# Design review: a minibinder against P53 and DNA damage-regulated protein 1

The starting design is a helical, 94-residue minibinder that has no confidently predicted way of sitting on its target, the metazoan P53 and DNA damage-regulated protein 1. All structures and outcomes here come from computation, not measurement.

Target sequence: MSRDTQFILRHLGELEQLAEEVLADKEQIVDLDRTRNGNREGLRSLIRQNRQSKPGQSKSWVCFGDMFIKLPGPTAQAMIEQDQEKLTEEIDRLHKELKPKVAKLRDMEGQKEAKGFDLTALSSDEMKAVGR

Starting design: SDSEEKRRFAREFESLLDALDKAKKSEEIAKILEELIKIAKEYMEEVDSEMAAYLYERAKELLRMIRRGEKISRRDLRMLAFYLRIFVAALESE

A model of the two together, with the target as the first chain:
């Protein structure tokens, strides 16, 4: 195998890996956002319930794996509020980290197109074809 | 008594929670998971706790993933920390 062929195959492998990372990060952002949106509705209800209850009388069910446990309402509210803050921080961090990965992926795809290959839809079969 | 013993365990679990929230590297996370497994097992020898059993099994699962070189998601870590926080709150309210 020539050095040029080995370089091309290594480049295609690196491109595929980066594309997989970008996809995984995007999927994680979507999943975190769904969780954050779901928590908003539960949090609104919990805040209303806690405001309408006598001090020390508010209890709320919180999911723990496959079971539910009962906690003081203000404790449950504080925990979900903290989780919302952490979700927002994680989403923001993933967006920040995703930007340079997307830019690098575009640069590597442009480099491939300049060499006469189309890497935008690579699969195992396409990589075998490139390797000849 | 049992209440004081639960408070002692709650402080140990809370310390692990703080460490888990700050951990960034798989090596740090693995060490925290090892300690969580140990402490949860010790607690379960004295108290029949479904919550502790869940944390124990989940921590073992995540540790096995790290040892195989598999990526564990930040979602999985966040959820473990959230469940651990619930457990600490439950111990302290008893």
């Amino acid at each position: 195998m020539s050095r040029d062929t080995q370089f091309i195959l290594r480049h295609l492998g690196e491109l595929e890996q980066l594309a997989e990372e970008v996809l995984a990060d995007k999927e994680q952002i979507v999943d975190l956002d769904r969780t954050r949106n779901g928590n908003r509705e539960g949090l609104r209800s919990l805040i209303r319930q806690n405001r309408q209850s006598k001090p020390g009388q508010s209890k709320s069910w919180v999911c723990f794996g496959d079971m539910f446990i009962k906690l003081p309402g203000p404790t449950a509210q504080a925990m979900i509020e903290q989780d919302q803050e952490k979700l927002t921080e994680e989403i923001d961090r993933l967006h920040k980290e995703l930007k340079p990965k997307v830019a690098k992926l575009r640069d590597m795809e442009g480099q491939k197109e300049a060499k006469g290959f189309d890497l935008t839809a690579l699969s195992s079969d396409e990589m075998k074809a490139v390797g000849r | 008594s049992d209440s004081e013993e639960k408070r002692r365990f709650a402080r140990e679990f809370e310390s692990l929670l703080d460490a888990l929230d700050k951990a960034k590297k798989s090596e740090e996370i693995a060490k925290i998971l090892e300690e969580l497994i140990k402490i949860a097992k010790e607690y379960m020898e004295e108290v029949d706790s479904e919550m502790a059993a869940y944390l124990y099994e989940r921590a073992k699962e995540l540790l096995r993933m790290i040892r195989r070189g598999e990526k564990i998601s930040r979602r999985d870590l966040r959820m473990l920390a959230f469940y651990l926080r619930i457990f600490v709150a439950a111990l302290e309210s008893e």

Each variant is built on the best design so far, the current lead, and compared with it. Replacements are always in the binder.

## R78E + F82Y + R85Y

All three sites lie in helix 4 and have no reliable contacts. The predicted verdict is destabilizing for binding. The variant also lacks a dependable pose, so contacts cannot explain the decline, and the starting design stays.

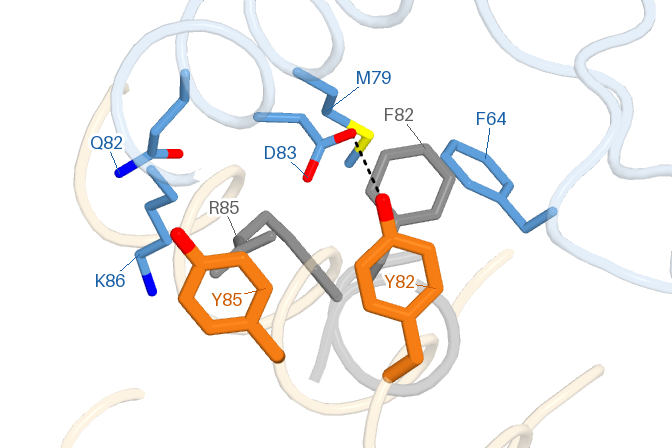
R85Y and F82Y near target F64, M79, D83 and K86, with old side chains gray, new ones orange and target residues blue. Throughout, dashed lines are the polar contacts of just the one model drawn; only those that persist from model to model count as bonds in the text.

## M51Q + Y54K + Y83K

M51 and Y54 in helix 3 and Y83 in helix 4 likewise have no known partners. With these replacements in place, the binder roughly matches the current lead in predicted binding. Its placement remains uncertain, and none is kept.

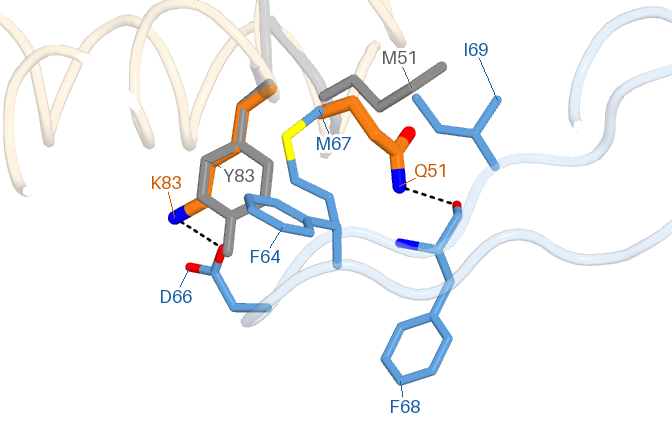
M51Q and Y83K near target F64, D66, M67, F68 and I69, with the old binder laid onto the new pose.

## F87H

F87 is another helix 4 residue without established contacts. F87H weakens predicted binding and is dropped. Histidine is more polar than phenylalanine, but without a trustworthy pose the cause is unclear.

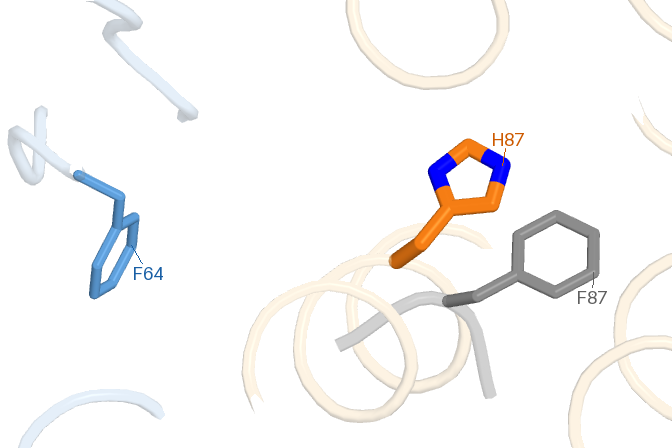
F87H near target F64.

## M51Q + R78F

Neither M51 in helix 3 nor R78 in helix 4 has a defined partner. Taken together, the replacements appear to favor binding strongly in the model, and this variant becomes the current lead.

A confident pose emerges. Q51 lies against target F64 and I69, and F78 against target K86, L87 and E90. A ring plausibly suits that leucine and the aliphatic stems of its charged neighbors. M51Q was in an earlier neutral combination, but neither replacement is tested alone, so they share the credit.

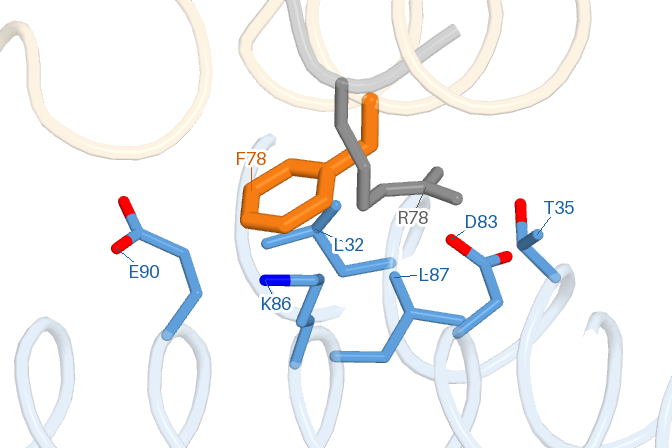
R78F among target L32, T35, D83, K86, L87 and E90.

## R75K

R75, in helix 4, rests on target D31 and hydrogen-bonds to target T35. R75K likely disfavors complex formation, as modelled, and is rejected. Lysine keeps the charge and the D31 contact but loses the hydrogen bond. Contacts also shift around binder F82 and Y83, so the cause remains open.

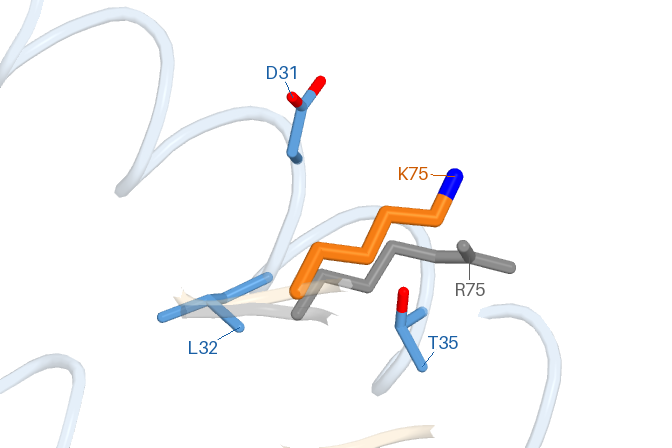
R75K beside target D31, L32 and T35.

## R74H + R75W

R74, in helix 4, packs against target Q28 and L32, makes a backbone hydrogen bond to Q28, and forms a salt bridge with E90 close to the like-charged R93. R75 touches target D31 and T35. The predicted verdict is strongly destabilizing, and the current lead stands. The pose becomes unreliable, perhaps because histidine cannot sustain the salt bridge or tryptophan crowds the target's helix.

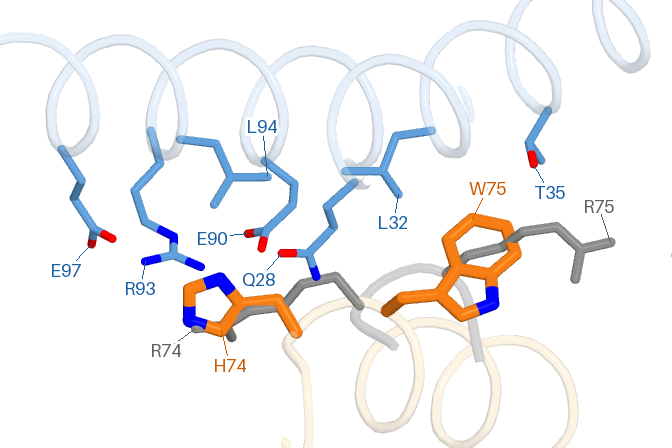
R74H and R75W near target Q28, L32, T35, E90 and R93.

## E50W + I86T

E50, in helix 3, touches target M67, while I86, in helix 4, nestles among target V62, F64, I69 and M79. With both replacements in place, the binder falls far short of the current lead in predicted binding.

W50 still touches M67, but T86 no longer reaches V62, and binder F82 leaves target M79. A smaller, polar residue probably fits this hydrophobic patch poorly, though the tryptophan may contribute. Neither is kept.

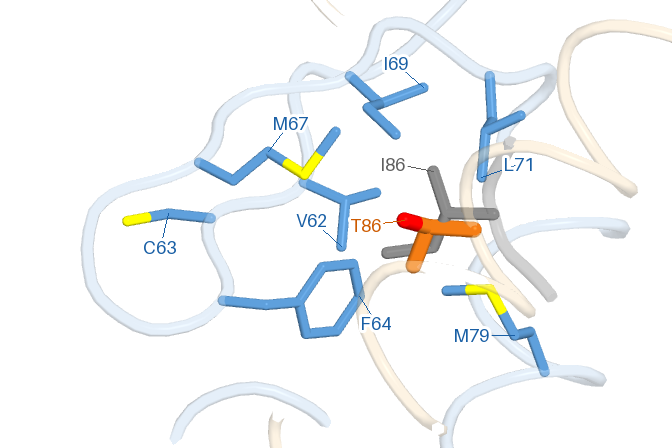
I86T among target V62, F64, I69 and M79.

## K71F + R85Y

K71, in a loop, forms a salt bridge with target D25. R85, in helix 4, forms one with target D83 and lies against target M79 and the like-charged K86. The pair sharply weakens predicted binding and is discarded. No reliable pose remains. Neither aromatic can form a salt bridge, a plausible cause that cannot be pinned on one site.

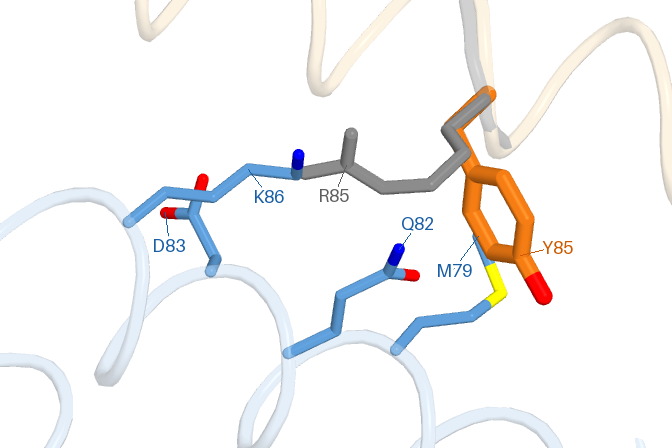
R85Y near target M79, D83 and K86, with the variant laid onto the earlier design's pose.

## D21S + F82I + Y83G

D21, in helix 1, pairs with target K86. In helix 4, F82 covers target M79, I80 and D83, and Y83 covers target F64 and G65. As a set, the replacements appear to disfavor binding heavily in the model and are left behind. The pose is lost. Removing a charge pair and two rings, while adding a helix-weakening glycine, offers several possible reasons.

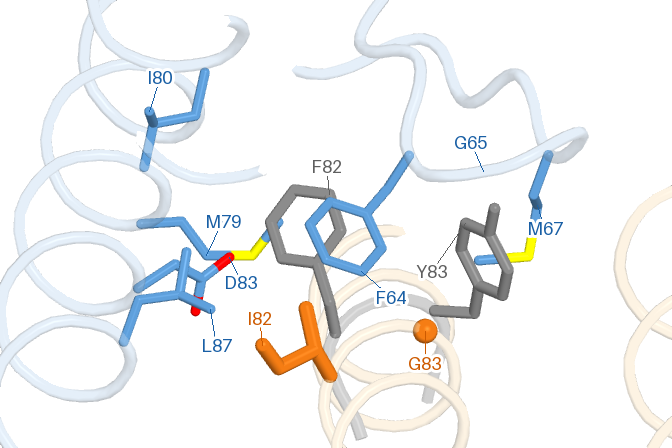
F82I and Y83G near target F64, G65, M79, I80 and D83.

## Y54H + R74Q

Y54, in helix 3, lies across target F64, G65 and M67, while R74 engages target Q28, L32 and E90. This pair likely disfavors complex formation by a wide computed margin and is not kept. H54 retains only M67, and Q74 only Q28. Both are shorter, and glutamine is uncharged, so lost packing and the missing salt bridge may both count.

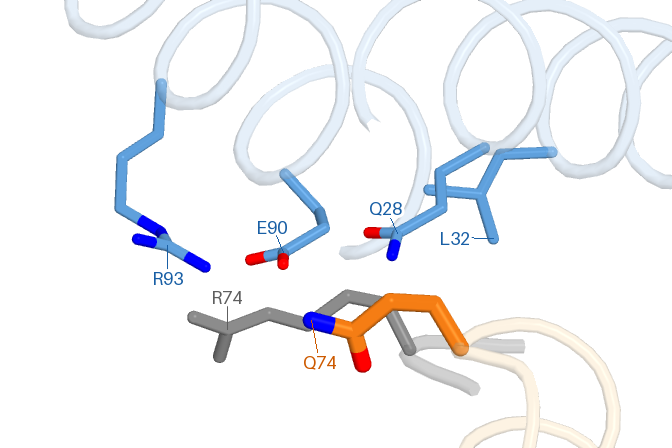
R74Q near target Q28, L32, E90 and R93.

## I86D

I86 occupies the patch formed by target V62, F64, I69 and M79. The predicted verdict on aspartate is strongly destabilizing, so isoleucine stays. The variant has no dependable pose, probably because burying a carboxylate among nonpolar side chains strips its water without offering a partner.

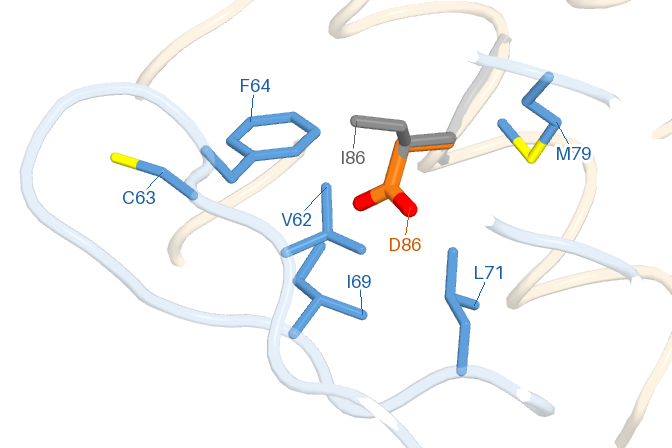
I86D near target V62, F64, I69 and M79, with the variant laid onto the earlier design's pose.

## L33F

L33, in helix 2, makes no persistent contact with the target. With L33F in place, the binder about equals the current lead in predicted binding. The phenylalanine also stays clear of the interface, which likely explains the tie. Leucine is retained.

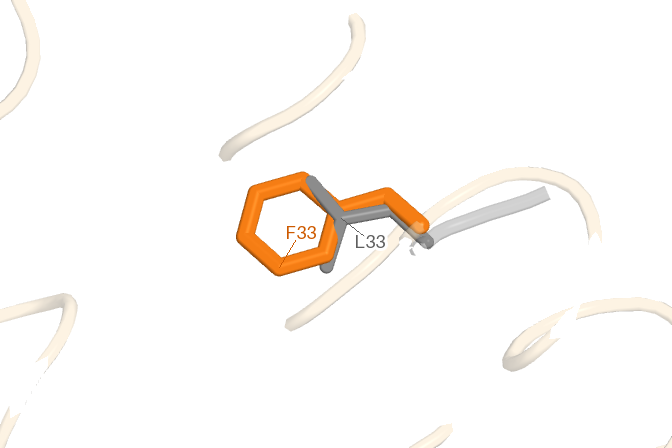
L33F, with no target residue close enough to draw.

## Y83R + R85H

In helix 4, Y83 rests on target F64 and G65, and R85 meets target M79, D83 and K86. The pair greatly weakens predicted binding and is rejected. The pose again becomes uncertain. Histidine probably forfeits the D83 salt bridge, while arginine puts a charge where a ring was packed, and either could be responsible.

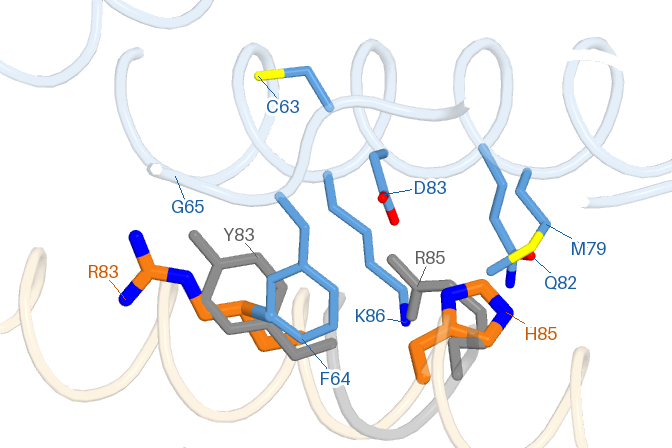
R85H and Y83R near target F64, G65, M79, D83 and K86.

## F82L + I86L + S93H

Along helix 4, F82 touches target M79, I80 and D83, I86 fills its hydrophobic patch, and S93 has no lasting contact. Together, the replacements appear to favor binding in the model, and all three enter the current lead.

L82 now meets target F64 and D83, and L86 meets target I69, L71 and M79. H93 lies on target P72 and makes a backbone hydrogen bond to target K59. Binder Y54 also gains a hydrogen bond to target D66. Repacking with helix-friendly leucines and a longer interface could both help, but their effects are not separated.

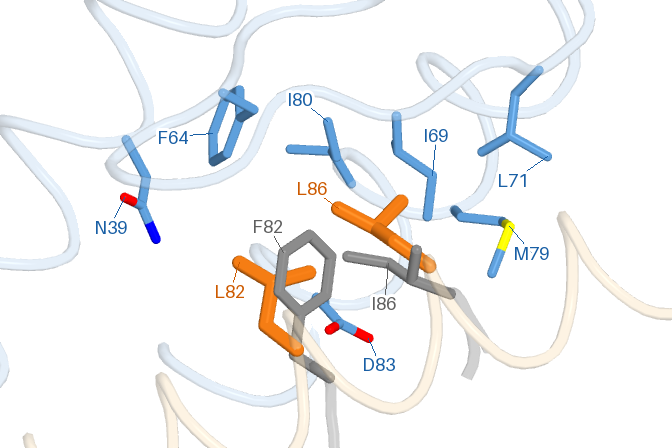
I86L and F82L among target F64, I69, L71, M79 and D83.

## Y54Q

Y54, in helix 3, now packs against and hydrogen-bonds to target D66. Y54Q likely disfavors complex formation, with a large computed drop, and tyrosine stays.

Q54 moves to target M67 and F68 and bonds to the F68 backbone, while binder Q51 loses its own hold on both. The new contacts seem to displace existing ones while leaving D66 without the tyrosine.

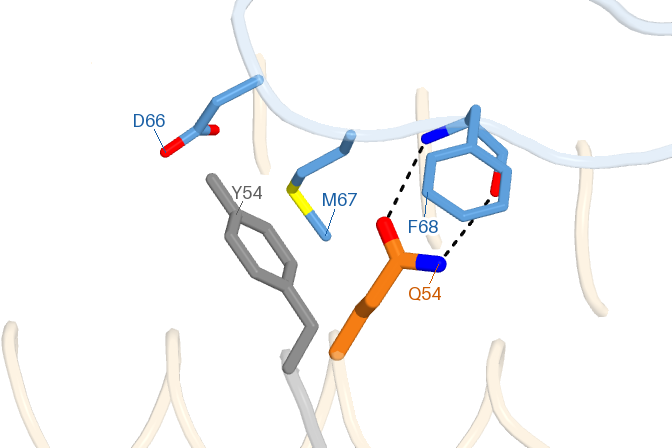
Y54Q beside target D66, M67 and F68.

## L86Q

L86, in helix 4, sits against target I69, L71 and M79. The predicted verdict is strongly destabilizing, and leucine remains. No credible pose survives. Glutamine is near leucine in size and uncharged, which suggests that polarity alone is enough to upset this site.

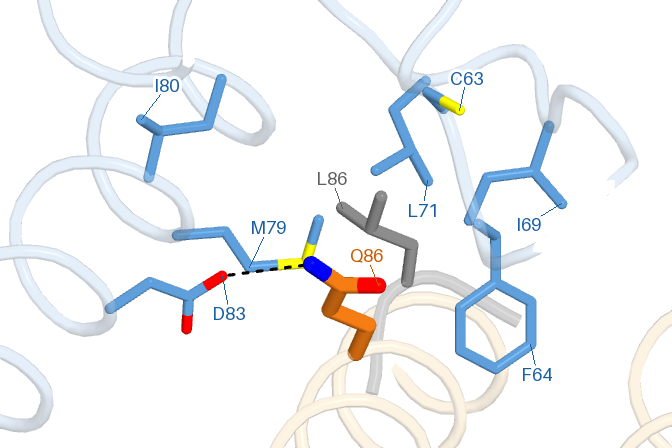
L86Q near target F64, I69, L71 and M79.

## Y83K + F87L + L91I

In helix 4, Y83 spans target G65, D66 and M67 and hydrogen-bonds to the D66 backbone. F87 touches target I69, and L91 has no regular partner. With these replacements in place, the binder badly underperforms the current lead in the prediction, and none is adopted.

K83 gains a salt bridge to D66 and keeps M67, but L87 only grazes I69, and binder L86 loses target L71. The charge pair apparently cannot make up for the thinner packing.

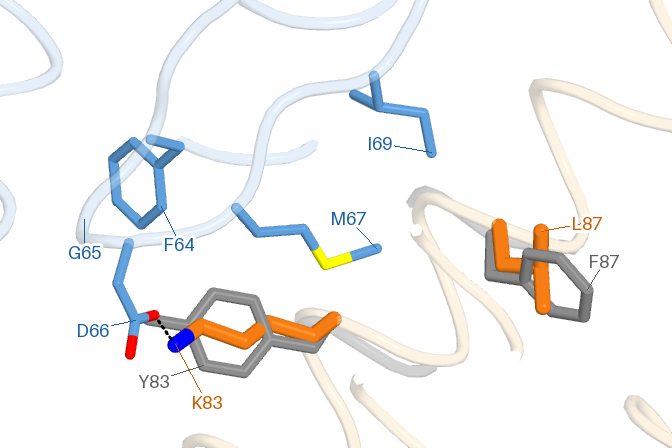
Y83K and F87L near target G65, D66, M67 and I69.

## R75A

R75, in helix 4, now rests on target D31 and T35 without its earlier hydrogen bond. R75A improves predicted binding and is carried forward.

A75 touches target D31 and L32, while binder R74 gains target L94 and binder M79 gains target N39. A small side chain may let the helices settle together. That would fit the poorer showing of lysine and of the tryptophan-containing pair, though both were tried on an earlier lead.

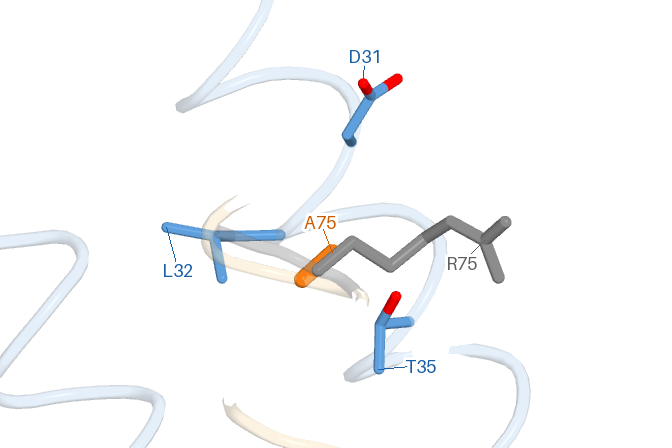
R75A beside target D31, L32 and T35.

## The final design

The best design carries M51Q + R75A + R78F + F82L + I86L + S93H. It has a confident modelled interface and is predicted to bind far better than the start.

Final sequence: SDSEEKRRFAREFESLLDALDKAKKSEEIAKILEELIKIAKEYMEEVDSEQAAYLYERAKELLRMIRRGEKISRADLFMLALYLRLFVAALEHE

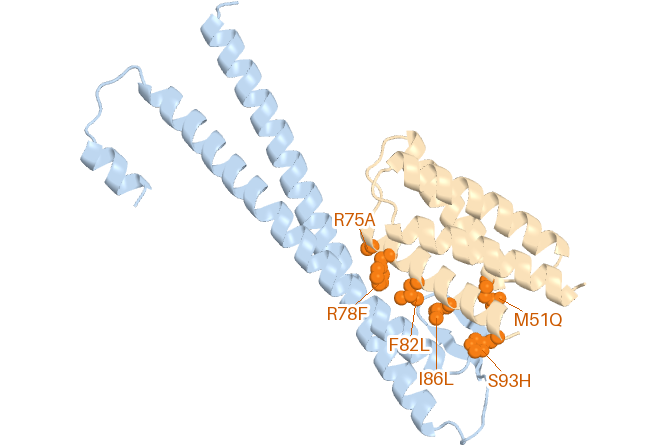
The final complex, with the target pale blue, the binder pale orange and side chains that differ from the start as orange spheres.

## What this target wants

The predictions favor a binder whose helix 4 runs across the target's helices and strands, with helix 3 alongside the target's D66 loop. Binder position 86 needs a nonpolar side chain, such as leucine, against target L71, A76 and M79. Tyrosine is preferred at 54, facing target D66, and alanine at 75, facing target D31 and L32.

Evidence from combined replacements supports Q51 at the target's F68 backbone, F78 on target L87, L82 on target F64, and H93 on target P72. It also supports keeping the rings of Y83 and F87, and the salt bridges from binder K71, R74 and R85 to target D25, E90 and D83, respectively.

The predictions argue against polar or charged residues at 86, glutamine at 54, long side chains at 75, and giving up aromatic packing for a new charge pair.